# Tuning a minibinder against PatD

The target is the heterocyst frequency control protein PatD from Cyanobacteriota.

Target sequence: MLSKSHQQELLGWLELLKSLNLLLCADTNNFTLIQNKWYQIQDYLQIKIMTLNSDELDISQQSLFQSWQTETYRYIRLLKTDFLFYQSAKQITTKESRFLVIQQRLNEAINLTDNYLLAVLD

Starting binder: HRNHDPLHRRLRRELKRLLEAHAALSPPGEVTAEDISDVLDAVDSKTDAEVQDIVDAFQGAVEDLEEAAAAAQ

A model of the two together, with the target as the first chain:
Amino acid sequence: MLSKSHQQELLGWLELLKSLNLLLCADTNNFTLIQNKWYQIQDYLQIKIMTLNSDELDISQQSLFQSWQTETYRYIRLLKTDFLFYQSAKQITTKESRFLVIQQRLNEAINLTDNYLLAVLD
Amino acid sequence: HRNHDPLHRRLRRELKRLLEAHAALSPPGEVTAEDISDVLDAVDSKTDAEVQDIVDAFQGAVEDLEEAAAAAQ
Repeated sequence: MLSKSHQQELLGWLELLKSLNLLLCADTNNFTLIQNKWYQIQDYLQIKIMTLNSDELDISQQSLFQSWQTETYRYIRLLKTDFLFYQSAKQITTKESRFLVIQQRLNEAINLTDNYLLAVLD
Repeated sequence: HRNHDPLHRRLRRELKRLLEAHAALSPPGEVTAEDISDVLDAVDSKTDAEVQDIVDAFQGAVEDLEEAAAAAQ
């Protein structure tokens, strides 16, 4: 069972990822808002997610939490490179393709958190 | 661009190596020579600190892809 603090941080994390997804899927993309949300996600990862510890969870829950924490970090690191490929692309078709990769990776990161929450809820 | 001190050139060379590794670890066609060239062009106008940050990001991504590939074997 997750602590109240862990639940709050997970819900905040999920909200940030879903908010970015909404901005990426909007009919008109506001790249200032996208960039600001992306910085919020990276900051939240470092300050709120990677500082959570599992010492007070039972052993089976510790493994699930640590796996989720590690995989979430990996997804965000890969997403950072996806944004760099997007930002540097010169051709419109390449830029469009890279934007789709960003959307796909973000959805995978959202699913990772949703699946973890399902696994830890009774 | 004329701002190519020795550290910048070293970081750019390292970045090229990492981009090529990333492409090799990615599905065929996902990371192209054009993608690599575009990133390298973009860093030519960046400071050493900015290029170091980009190198660090791609180093981490390559490590993640290498771990995923090893786990799949």

All structures and outcomes here are computed rather than measured, with each effect judged at the interface of a predicted complex.

## The patch around target F85 and the arginines beside it

The first candidate puts D35->W and V39->Y into the binder's second helix, and by the model it is far less likely to bind. Both original residues rest against target F85, and D35 also forms a salt bridge with target R98. The variant has no reliable placement, plausibly because two large rings crowd F85 while the charge pair disappears. The starting design remains the incumbent.

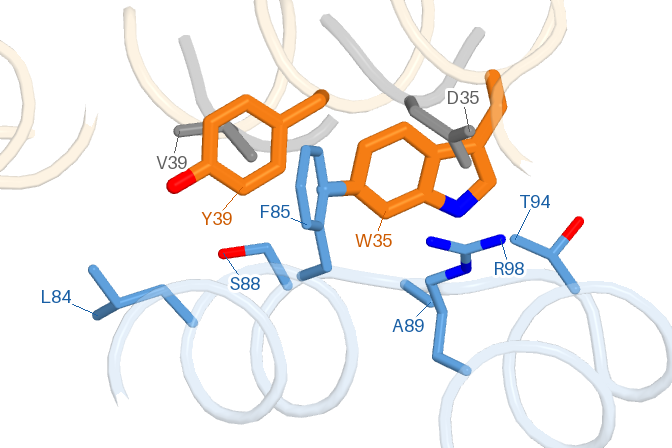
D35->W and V39->Y near target F85 and R98, with old side chains gray, new ones orange and target residues blue. Throughout, dashed lines are the polar contacts of just the one model drawn; the text goes by what most predictions agree on, which may be fewer bonds.

With L19->F in helix 1 and D64->N in helix 3, the modelled interface deteriorates sharply. L19 touches target F85, while D64 lies against target R74 and pairs with R77. No trustworthy pose emerges, so added bulk at one site and lost charge at the other are both suspects.

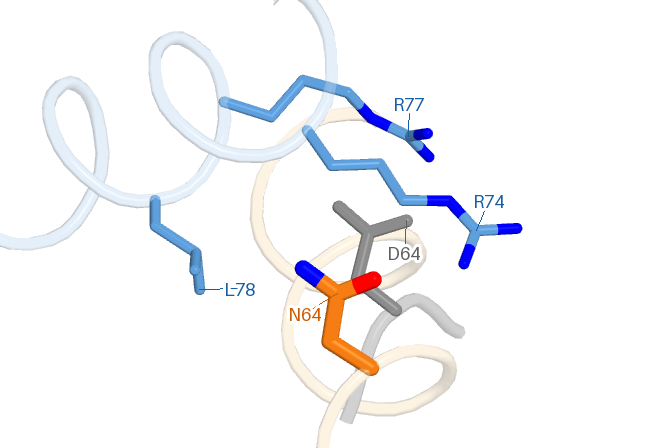
D64->N beside target R74, R77 and L78.

E34->V in helix 2 and A68->R in helix 3 are together predicted to stabilize the complex greatly. Where alanine has no steady contact, the long, positive R68 reaches target E71 for a salt bridge. Position 34 gives up target Q91 and only grazes T94, while binder H22 gains a hydrogen bond to target T81. The new polar contacts are an appealing explanation, though neither mutation is tested alone. This candidate becomes the incumbent.

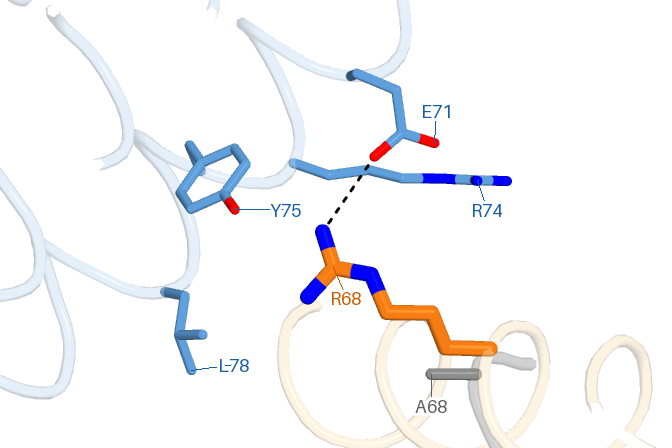
A68->R with target E71, R74, Y75 and L78.

Next come V34->E and D35->N in helix 2 with I54->V and D64->V in helix 3, and the modelled interface improves. The restored E34 hydrogen-bonds to target T94. N35 stays on target F85 and holds R98 through a hydrogen bond instead of a salt bridge, while the shorter V54 only skims target L84.

V64 trades salt bridges with target R74 and R77 for packing against both and against L78, a reminder that arginine has a hydrocarbon stem as well as a charged tip. Binder A61 also settles onto target T81, although binder G60 loses its backbone hydrogen bond to R77. The credit cannot be divided, and all four mutations carry into the new incumbent.

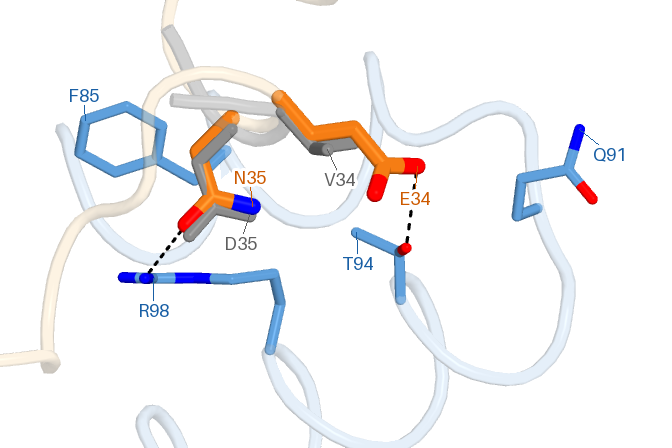
D35->N and V34->E near target F85, T94 and R98.

## The binder's loop and its neighbouring helices

L19->Y in helix 1, combined with E30->Y in the loop, is predicted to destabilize the complex. Y30 keeps the backbone hydrogen bond to target R98 and replaces a salt bridge to target R105 with hydrogen bonds to D82 and R105, plus contact with V101. Y19, however, loses hold of target F85. That loss, or the missing charge, may outweigh the added contacts.

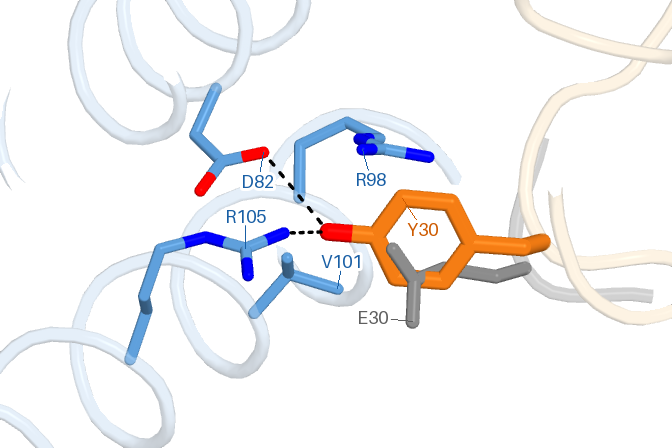
E30->Y among target D82, R98, V101 and R105.

The helix 2 pair E34->W and V39->A makes binding much less likely in the model. Tryptophan replaces the carboxylate that bonds to target T94, and alanine offers target F85 less surface than valine does. Either could matter, but there is no dependable complex to inspect.

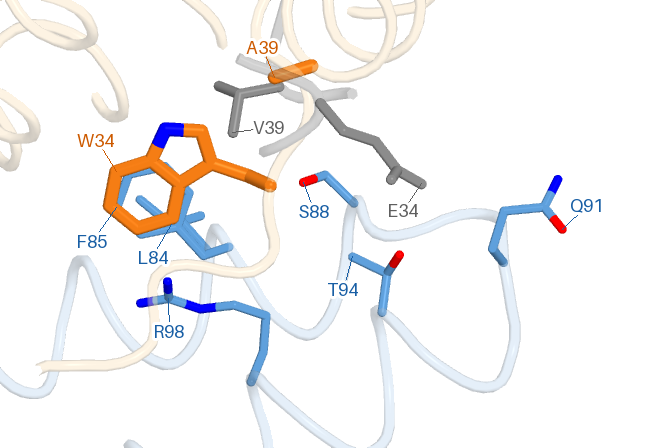
E34->W and V39->A on the incumbent's pose, near target F85 and T94.

A candidate carrying E30->D and V31->D in the loop and F58->G and V64->Q in helix 3 is predicted to destabilize the complex severely. In the incumbent, V31 meets target F85, F58 covers target T81, L84 and F85, and V64 lies by target L78. Stripping out so much nonpolar surface probably explains why the binder finds no settled position.

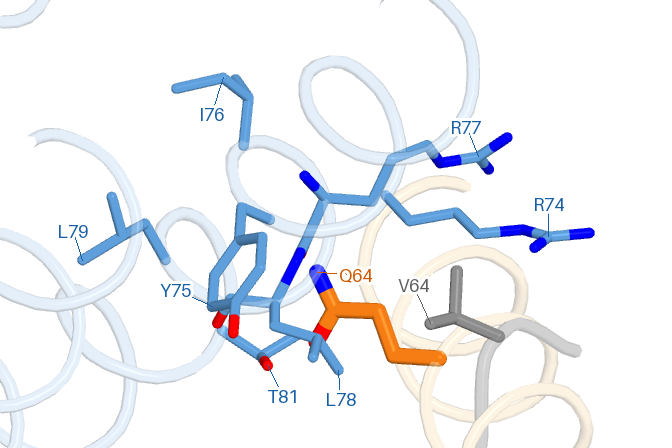
V64->Q on the incumbent's pose, beside target R74, R77 and L78.

D38->S in helix 2 arrives with A61->L, L65->H and E67->D in helix 3, and the modelled interface deteriorates badly. Serine cannot reproduce the salt bridge from D38 to target K90. Leucine may be too large where A61 meets target T81, histidine too polar for target L78, and aspartate too short for target R74. With the pose uncertain, these remain guesses.

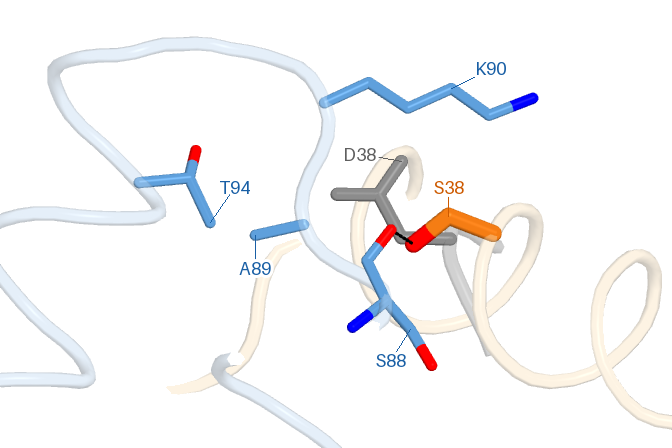
D38->S near target S88, A89 and K90.

Combining E30->L in the loop, S45->G in helix 2, and V51->L and R68->A in helix 3 leaves predicted stability about the same. L30 retains the backbone bond to target R98 and leans on V101, while A68 touches target R74. Positions 45 and 51 make no lasting contact either way. Salt bridges to target R105, E71 and R74 all vanish, suggesting that they are dispensable or that new packing compensates. The incumbent stays.

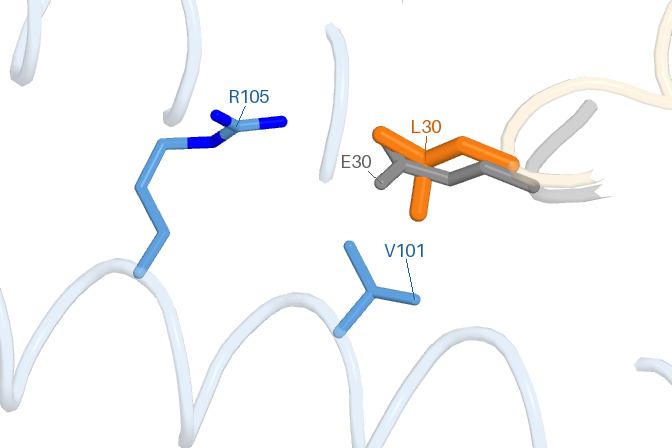
E30->L beside target V101 and R105.

The loop mutations E30->Q and V31->L yield a candidate that is less likely to bind, by the model. Q30 preserves the backbone bond to target R98 but drops the salt bridge to R105. L31 still meets target F85, while binder E34 stops packing against target T94. The larger leucine may nudge the loop and the adjoining helix out of place.

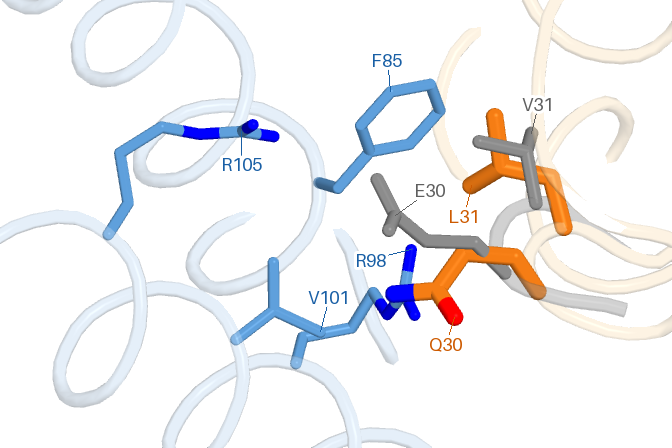
E30->Q and V31->L with target F85, R98, V101 and R105.

## Along the target's helical face, from E71 to S88

With V39->L in helix 2 and L65->M in helix 3, the modelled interface holds steady. L39 extends from target F85 to L84 and S88, and M65 keeps target L78. Some contacts go elsewhere, including binder D38 with target S88 and binder V64 with target L78. These conservative swaps seem merely to redistribute the packing, and neither is retained.

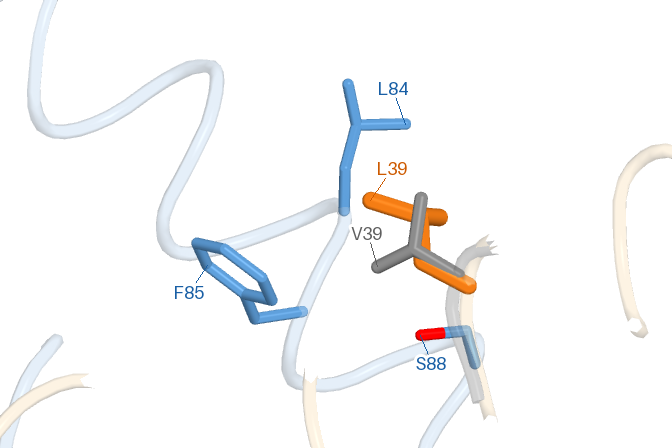
V39->L against target L84, F85 and S88.

E30->Q returns alongside A57->M in helix 3, and the model finds binding about as likely as for the incumbent. M57 rests on target K80 just as alanine does. Q30 again loses the target R105 salt bridge, but now touches V101. This points toward V31->L as the earlier liability, unless M57 is masking a cost here. Neither mutation is kept.

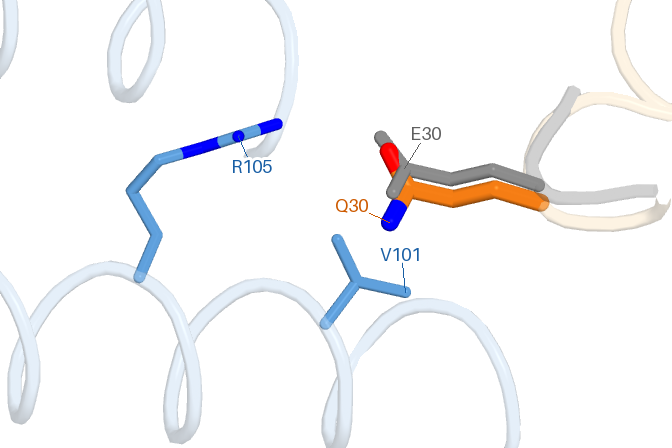
E30->Q near target V101 and R105.

Toward the end of helix 3, E67->Q and R68->F make no appreciable difference to predicted stability. Q67 exchanges its salt bridge with target R74 for a hydrogen bond and packing. F68 leaves target E71 and lies against R74 and L78. Packing apparently substitutes for charge pairing at this edge, and the incumbent is unchanged.

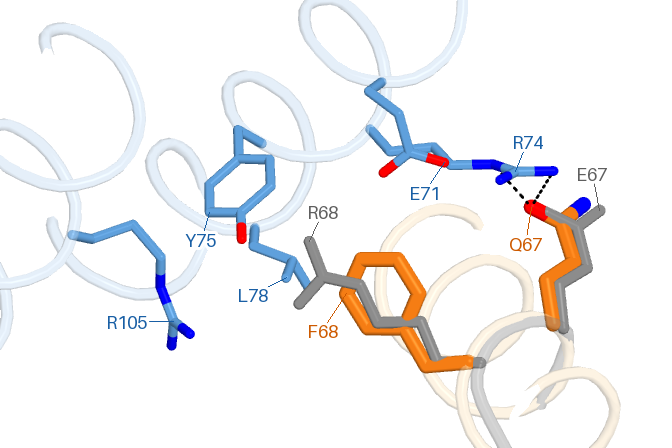
R68->F and E67->Q with target E71, R74 and L78.

## Target F85 and the K90 loop

E30->W in the loop, with E34->H, N35->F and D38->L in helix 2, is predicted to destabilize the complex heavily. The original side chains make polar contacts with target R105, T94, R98 and K90, respectively. Their bulkier, mostly nonpolar replacements probably dismantle that network, and the model cannot place the binder convincingly.

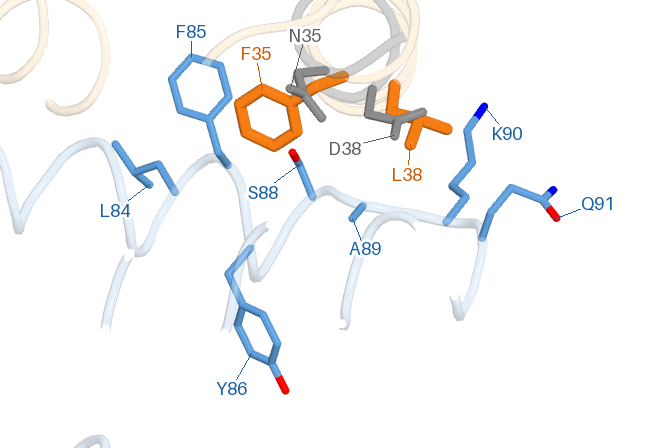
D38->L and N35->F on the incumbent's pose, near target F85, S88 and K90.

N35->Y and D38->N, both in helix 2, leave the candidate far less likely to bind, by the model, with no credible pose. Tyrosine may not fit where N35 sits by target F85 and R98, and asparagine keeps the shape of D38 but lacks its charge for target K90. Every candidate with an aromatic residue at 35 fares very poorly, though always in company with other mutations.

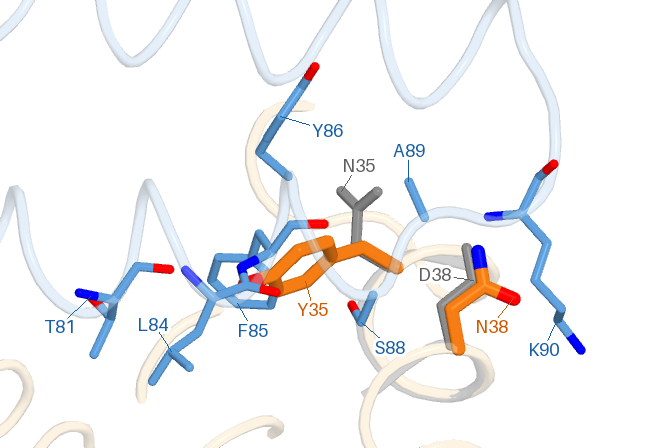
N35->Y and D38->N on the incumbent's pose, by target F85 and K90.

Under E30->M in the loop, N35->V in helix 2, and F58->W and E67->L in helix 3, the modelled interface deteriorates steeply. Valine cannot supply the side-chain hydrogen bond to target R98, and tryptophan may overfill the space over target T81, L84 and F85. The acidic partners of target R105 and R74 also go. The pose is too uncertain to separate these effects.

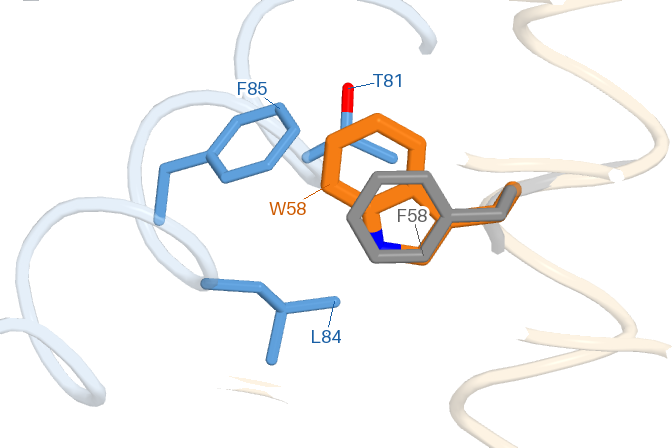
F58->W on the incumbent's pose, over target T81, L84 and F85.

H22->L in helix 1 and F58->S in helix 3 are predicted to destabilize the complex. L22 swaps a hydrogen bond to target T81 for packing against T81 and F85, while the small S58 scarcely reaches target T81 and L84. Binder V39 and V54 pick up contact with L84, but apparently not enough to replace the phenyl ring.

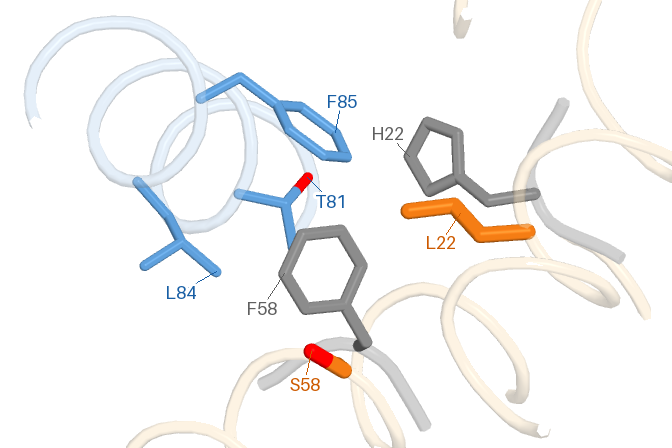
F58->S and H22->L around target T81, L84 and F85.

## The whole interface

The best design overall is the fourth candidate, which differs from the start by D35->N, I54->V, D64->V and A68->R. By the model, it is far more likely to bind than the starting binder.

Final sequence: HRNHDPLHRRLRRELKRLLEAHAALSPPGEVTAENISDVLDAVDSKTDAEVQDVVDAFQGAVEVLEERAAAAQ

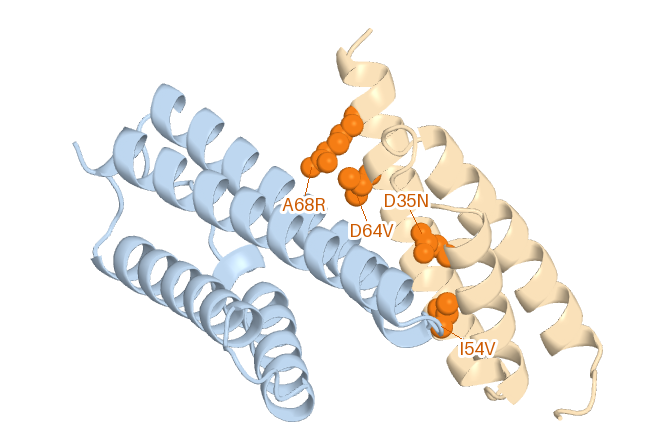
The final complex, with the target pale blue, the binder pale orange and side chains that differ from the start as orange spheres.

The predictions favor a closely fitted nonpolar cluster around target F85, built from binder L19, V31, V39 and F58. Position 39 also accepts leucine, whereas candidates that shrink or enlarge F58 all lose ground. Along helix 3, they favor a small A61 over target T81 and nonpolar residues at 64 and 65 against target L78.

Around that core, the preferred arrangement has a compact polar residue at 35 for target R98, an aspartate at 38 for target K90, and hydrogen bonds from binder H22 and E34 to target T81 and T94. Position 30 is more permissive, probably because it holds R98 through its backbone, and 67 and 68 can trade salt bridges for packing.

The predictions argue against aromatic residues at 19 and 35, removing the charge at 38, and making the core polar. Since every candidate carries several mutations, these preferences are inferred from combinations.